# Side-chain chemistry of a minibinder against a bacterial pyridoxamine 5'-phosphate oxidase family protein

A binder at this site has to cover nonpolar side chains while accommodating the charged and polar groups that lie among them. The target is a bacterial pyridoxamine 5'-phosphate oxidase family protein, and the design is a helical minibinder of 93 residues. Structures and outcomes are computed rather than measured, with each effect drawn from a comparison of predicted interfaces.

Target sequence: MNEENDLRKQLHELLEDQRLAVISTRTGDQPYSNLICFAPSNDLRHILFATTRATRKYANLMKESQIALLVDNRSHGPADPFRALALTALGKAVELKGTEAEQARGIYIARHPHLQEFVSSPSTALFRMNVEKYILVRRFQDVIELQVTP

Starting design: GASPEKKREFREKLLERLEEQVEATKGAPPKEIRNKAMEVVMLLVYRAKRAGLTAEEVYEIVREVLNELVKKGDITEEQAEVYFGFAEIAWNN

Helix 2 of the starting binder runs across the site, from target D17 and S75, past R19, L20, C37 and H114, to E117 and F118. Helix 4 and the C-terminal residue reach target L20, L35, T51, T52, K57 and F118. Every substitution is in the binder, and each variant is built on and compared with the best design so far.

## Helix 2 and the C-terminus

The first variant combines E39L and N93Q, and computed binding falls sharply. Originally, binder E39 rests against target H114, while binder N93 contacts target F118 and forms backbone hydrogen bonds with T51 and T52. The variant cannot be placed reliably on the target, so its contacts cannot apportion the loss.

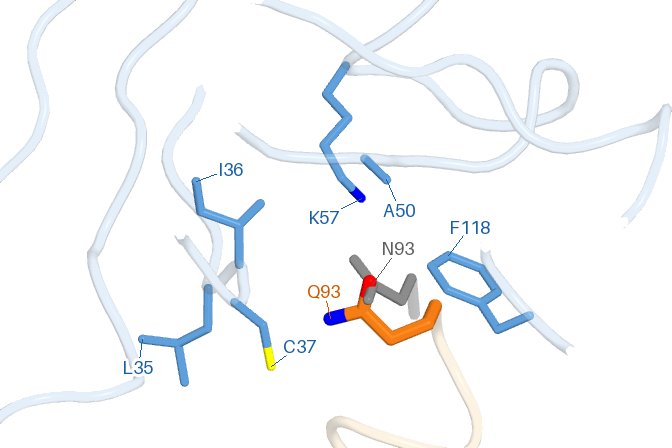
N93Q is shown with the old side chain in gray, the new one in orange, and target residues, including L35, K57 and F118, in blue. In every panel, a dashed line is a polar contact in that particular model; the text goes by what most predictions agree on, which may be fewer bonds.

With E39T alone, the modelled interaction gets much weaker, and the binding geometry is again uncertain. Threonine is shorter than glutamate, uncharged and less suited to a helix, any of which could disturb the fit against target H114.

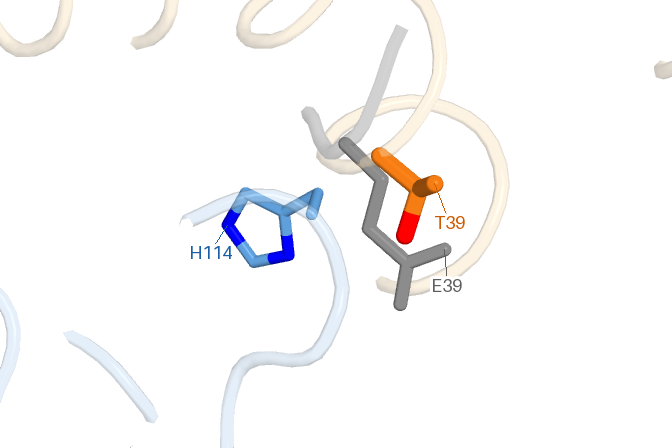
E39T is shown beside target H114.

Pairing M38E with R50M lowers computed binding. Binder E38 gains a salt bridge to target R19 but lacks methionine's nonpolar contact with L20, and binder M50 gives up the salt bridge to target E117. Either loss could be responsible, and the starting design stays in place.

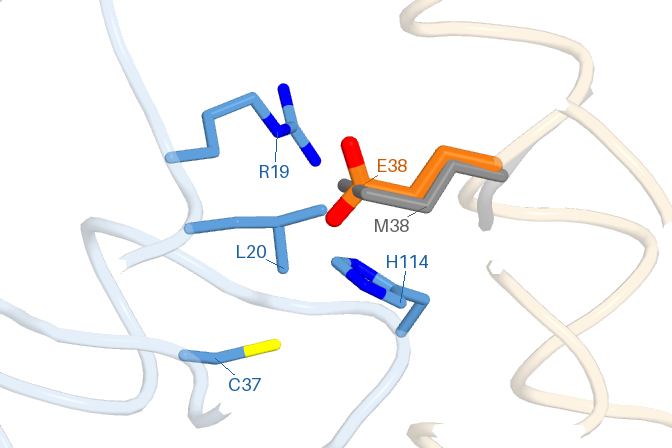
M38E is shown with target R19, L20, C37 and H114.

N93Q by itself raises computed binding and is carried forward. Glutamine still contacts target F118 and keeps a backbone hydrogen bond to T52, but the bond to T51 disappears, so the contacts do not explain the gain. The result points to E39L as the likely liability in the first variant.

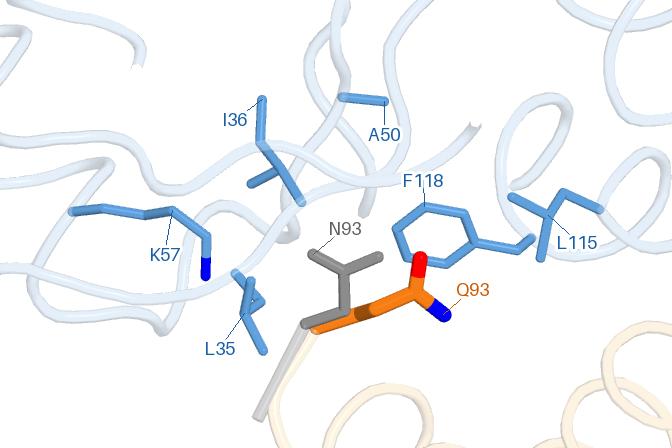
N93Q is shown among target L35, K57, L115 and F118.

When E39T is made in this Q93 background, computed binding drops steeply. Here threonine is seen to lie against target H114, as glutamate does, which suggests that simply touching the histidine is insufficient.

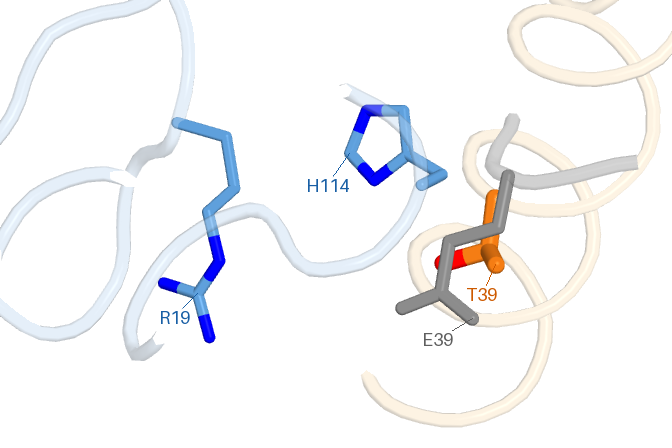
E39T is shown with target R19 and H114.

N35Y, W91Y and Q93L together strengthen the modelled interaction, and all three enter the best design so far. Where binder N35 only grazes target R19, tyrosine lies against it and hydrogen-bonds to the backbone of D17. Binder L93 adds target L115 to the F118 contact, a plausible match of nonpolar surfaces, while its backbone bonds to T51 and T52. Neither residue at binder position 91 makes a lasting contact. The individual contributions are unresolved.

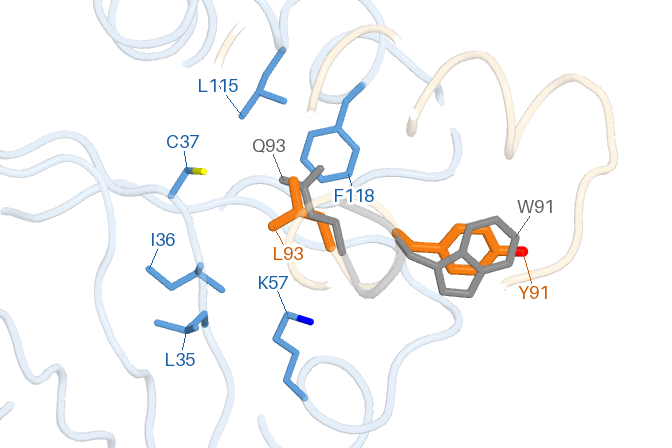
Q93L and W91Y are shown with target L35, K57, L115 and F118.

## The polar margins of the site

Computed binding goes up with L43K and V58A, and both are retained. Binder L43 lightly brushes target H114 and E117, and lysine brushes only H114. Position 58, in binder helix 3, has no persistent target contact before or after. An effect on the binder's own packing or surface charge is possible, but the contacts leave the gain unexplained.

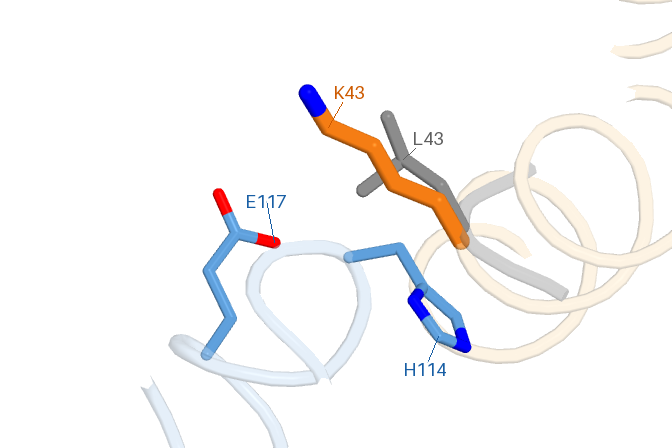
L43K is shown near target H114 and E117.

The variant carrying K31N and E39L has a far weaker modelled interaction. Binder K31 forms a salt bridge with target D17 and leans on H76, and the shorter, neutral asparagine does neither. Binder Y35 also loses its hydrogen bond to the D17 backbone, while binder L39 still meets target H114. The loss may reflect release of D17, removal of the glutamate, or both.

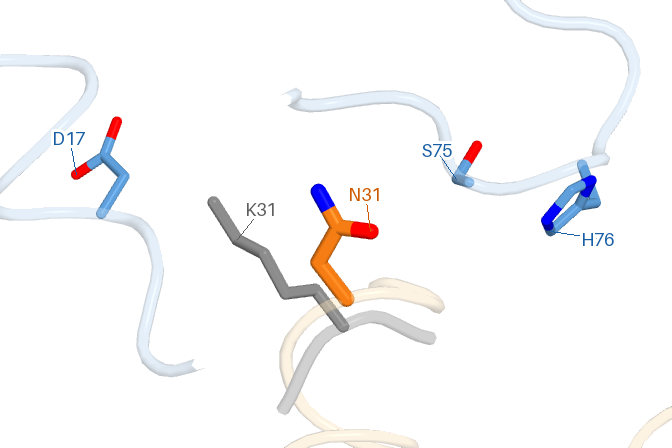
K31N is shown with target D17, S75 and H76.

## Helix 4 and the terminal residue

I89T with L93N sends computed binding far down. Binder I89 spans target L20 and L35, whereas threonine reaches only L35. Asparagine at binder position 93 keeps target F118 but loses L115 and the backbone hydrogen bonds to T51 and K57. Both substitutions put polar groups beside target leucines, a likely cost that a new contact between binder F86 and target L20 does not offset.

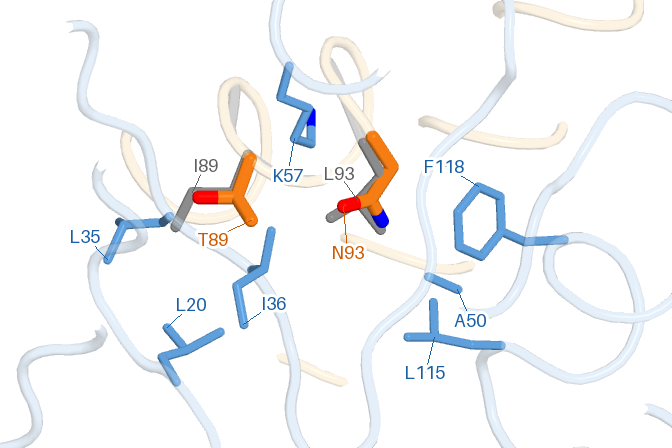
L93N and I89T are shown with target L20, L35, L115 and F118.

Introducing N92L and L93I greatly weakens the modelled interaction. Beforehand, the backbone of binder residues 92 and 93 hydrogen-bonds to target T51, T52 and K57. Afterwards, no dependable arrangement of the complex emerges. Isoleucine's branch near the backbone or the loss of asparagine might alter the shape of the terminus, but there are no contacts to confirm this.

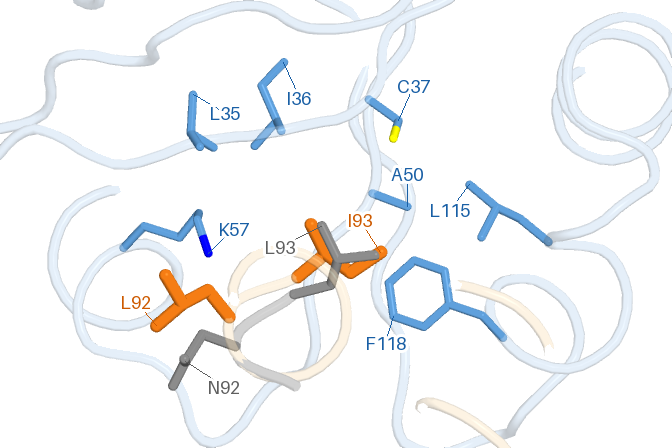
L93I and N92L are shown with target L35, K57, L115 and F118.

## Helix 2 opposite target H114 and E117

E39W reduces computed binding. The tryptophan contacts target P113 as well as H114 and hydrogen-bonds to the histidine, yet neighbouring binder M38 loses its contact with target L20. The large ring may gain its local contacts at the expense of the helix's overall fit.

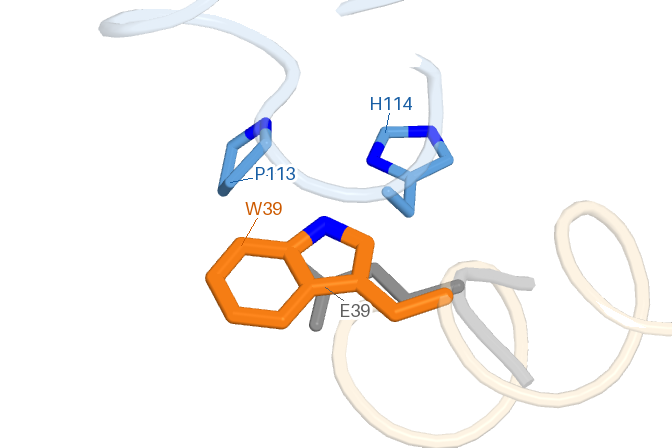
E39W is shown beside target P113 and H114.

R50M alone leaves computed binding essentially unchanged and is not adopted. The salt bridge to target E117 vanishes with no stable contact in its place, perhaps tolerably because binder R47 also pairs with E117. Although the background differs, this makes M38E the likelier cause of the earlier loss with M38E and R50M.

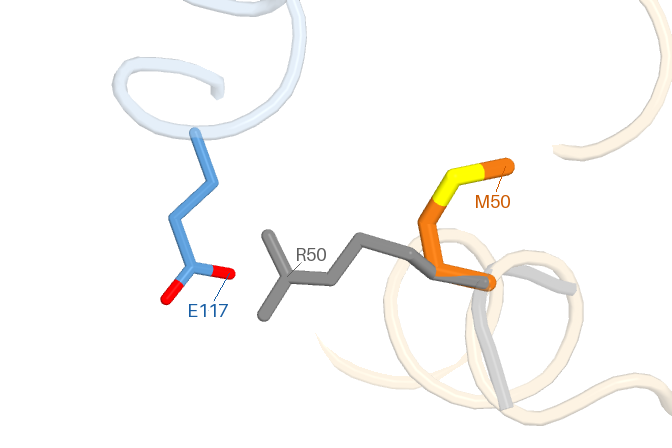
R50M is shown with target E117.

With E39D, the modelled interaction gets weaker. Aspartate preserves the negative charge and the contact with target H114, and it adds a hydrogen bond to that residue. Charge and hydrogen bonding therefore seem insufficient, and glutamate's extra methylene may provide a more suitable reach.

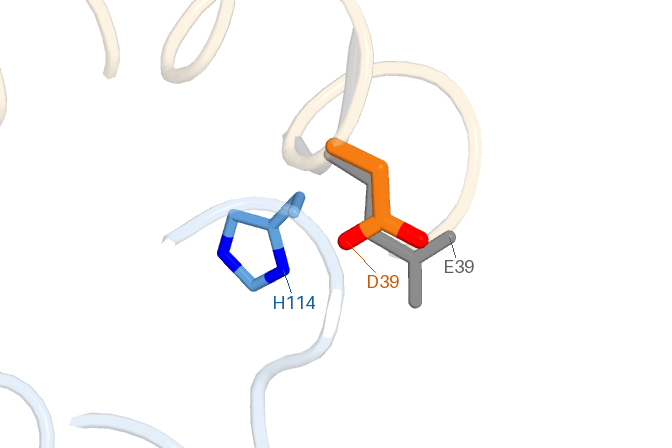
E39D is shown next to target H114.

## The flanks around target D17 and F118

Computed binding holds about level with Y35R, and tyrosine stays in the design. Arginine lacks the hydrogen bond to the target D17 backbone and brings a positive charge close to R19, but it still lies against that side chain. Contact with R19 may matter more here than the particular polar group.

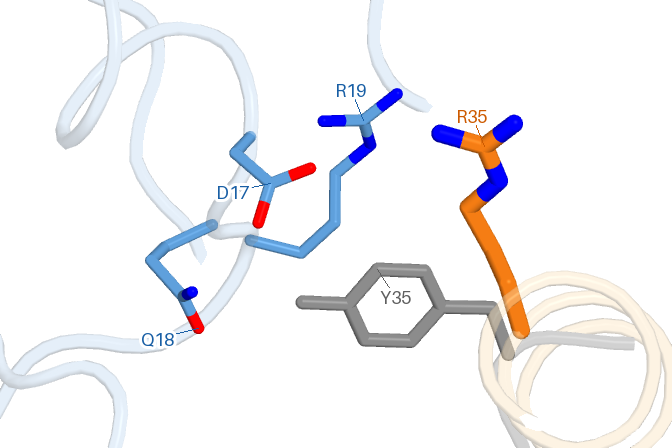
Y35R is shown with target D17, Q18 and R19.

Combining K31N, R34S and E39N makes the modelled interaction much weaker. The shortened binder residues 31 and 34 let go of target D17, H76 and S75, and binder Y35 again loses its bond to the D17 backbone. Binder N39 remains against target H114 and hydrogen-bonds to it. Lost reach and lost charge are both plausible causes, and no single substitution can be blamed.

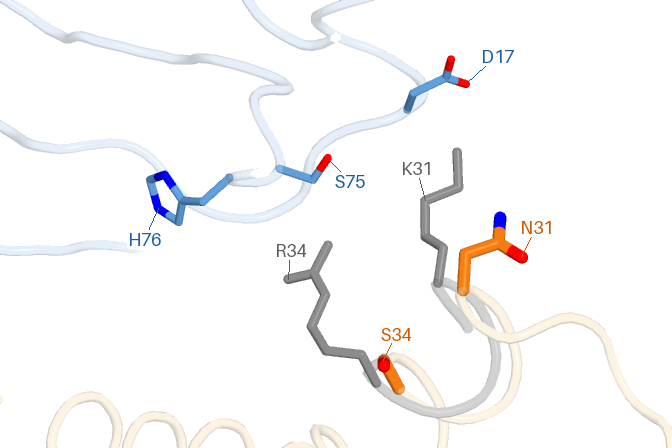
K31N and R34S are shown with target D17, S75 and H76.

Y46A together with F86Y brings computed binding down. The ring of binder Y46 covers target E117 and F118, which alanine cannot reach. In helix 4, binder Y86 makes fuller contact with target L20 than phenylalanine does. Removal of the ring at position 46 is the more obvious cost, although it is not tested alone.

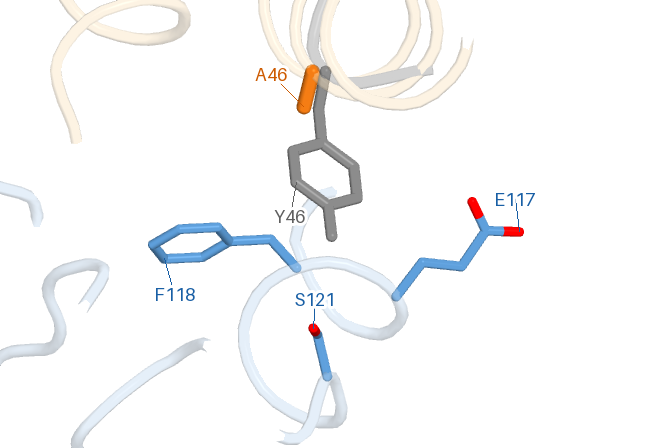
Y46A is shown with target E117, F118 and S121.

## The whole interface

The best design overall carries N35Y, L43K, V58A, W91Y and N93L, with position 93 reached by way of glutamine. Its computed binding is far stronger than that of the starting design, and its interface is predicted with confidence.

Final design: GASPEKKREFREKLLERLEEQVEATKGAPPKEIRYKAMEVVMKLVYRAKRAGLTAEEAYEIVREVLNELVKKGDITEEQAEVYFGFAEIAYNL

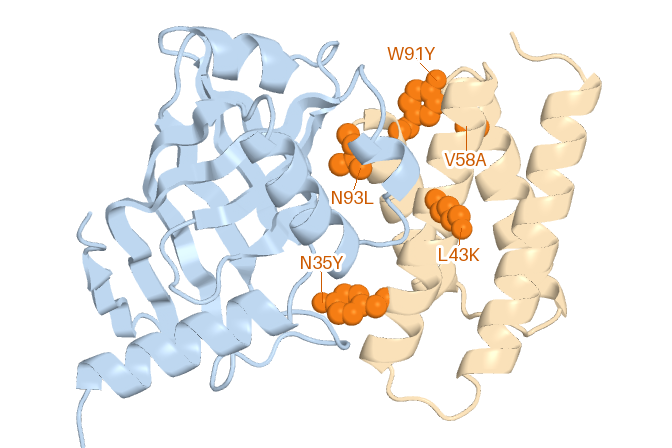
The final complex is shown with the target in pale blue, the binder in pale orange, and side chains that differ from the start as orange spheres.

The predictions favor a binder that lays nonpolar side chains over the target's hydrophobic residues and reaches its polar margins with long side chains. Binder M38, M42 and I89 cover target L20, C37 and L35, while aromatic Y46 lies over E117 and F118. At the terminus, the favored pair is binder N92 and L93, with the leucine against target L115 and F118 and the backbone bonded to T51, T52 and K57. Along the margins, basic binder residues K31, R34 and R47 engage target D17, S75 and E117, respectively. Support for these positions comes mostly from contacts and combined substitutions.

The clearest single preference is glutamate at binder position 39, opposite target H114. Threonine, tryptophan and aspartate each lower computed binding there, even when they add a hydrogen bond. By contrast, position 35 accepts tyrosine or arginine, and position 50 accepts arginine or methionine. Beyond keeping E39, the predictions favor avoiding the changes found in the weaker combinations: short side chains at binder positions 31, 34 and 46, polar ones at 38 and 89, and leucine at 92 paired with isoleucine at 93.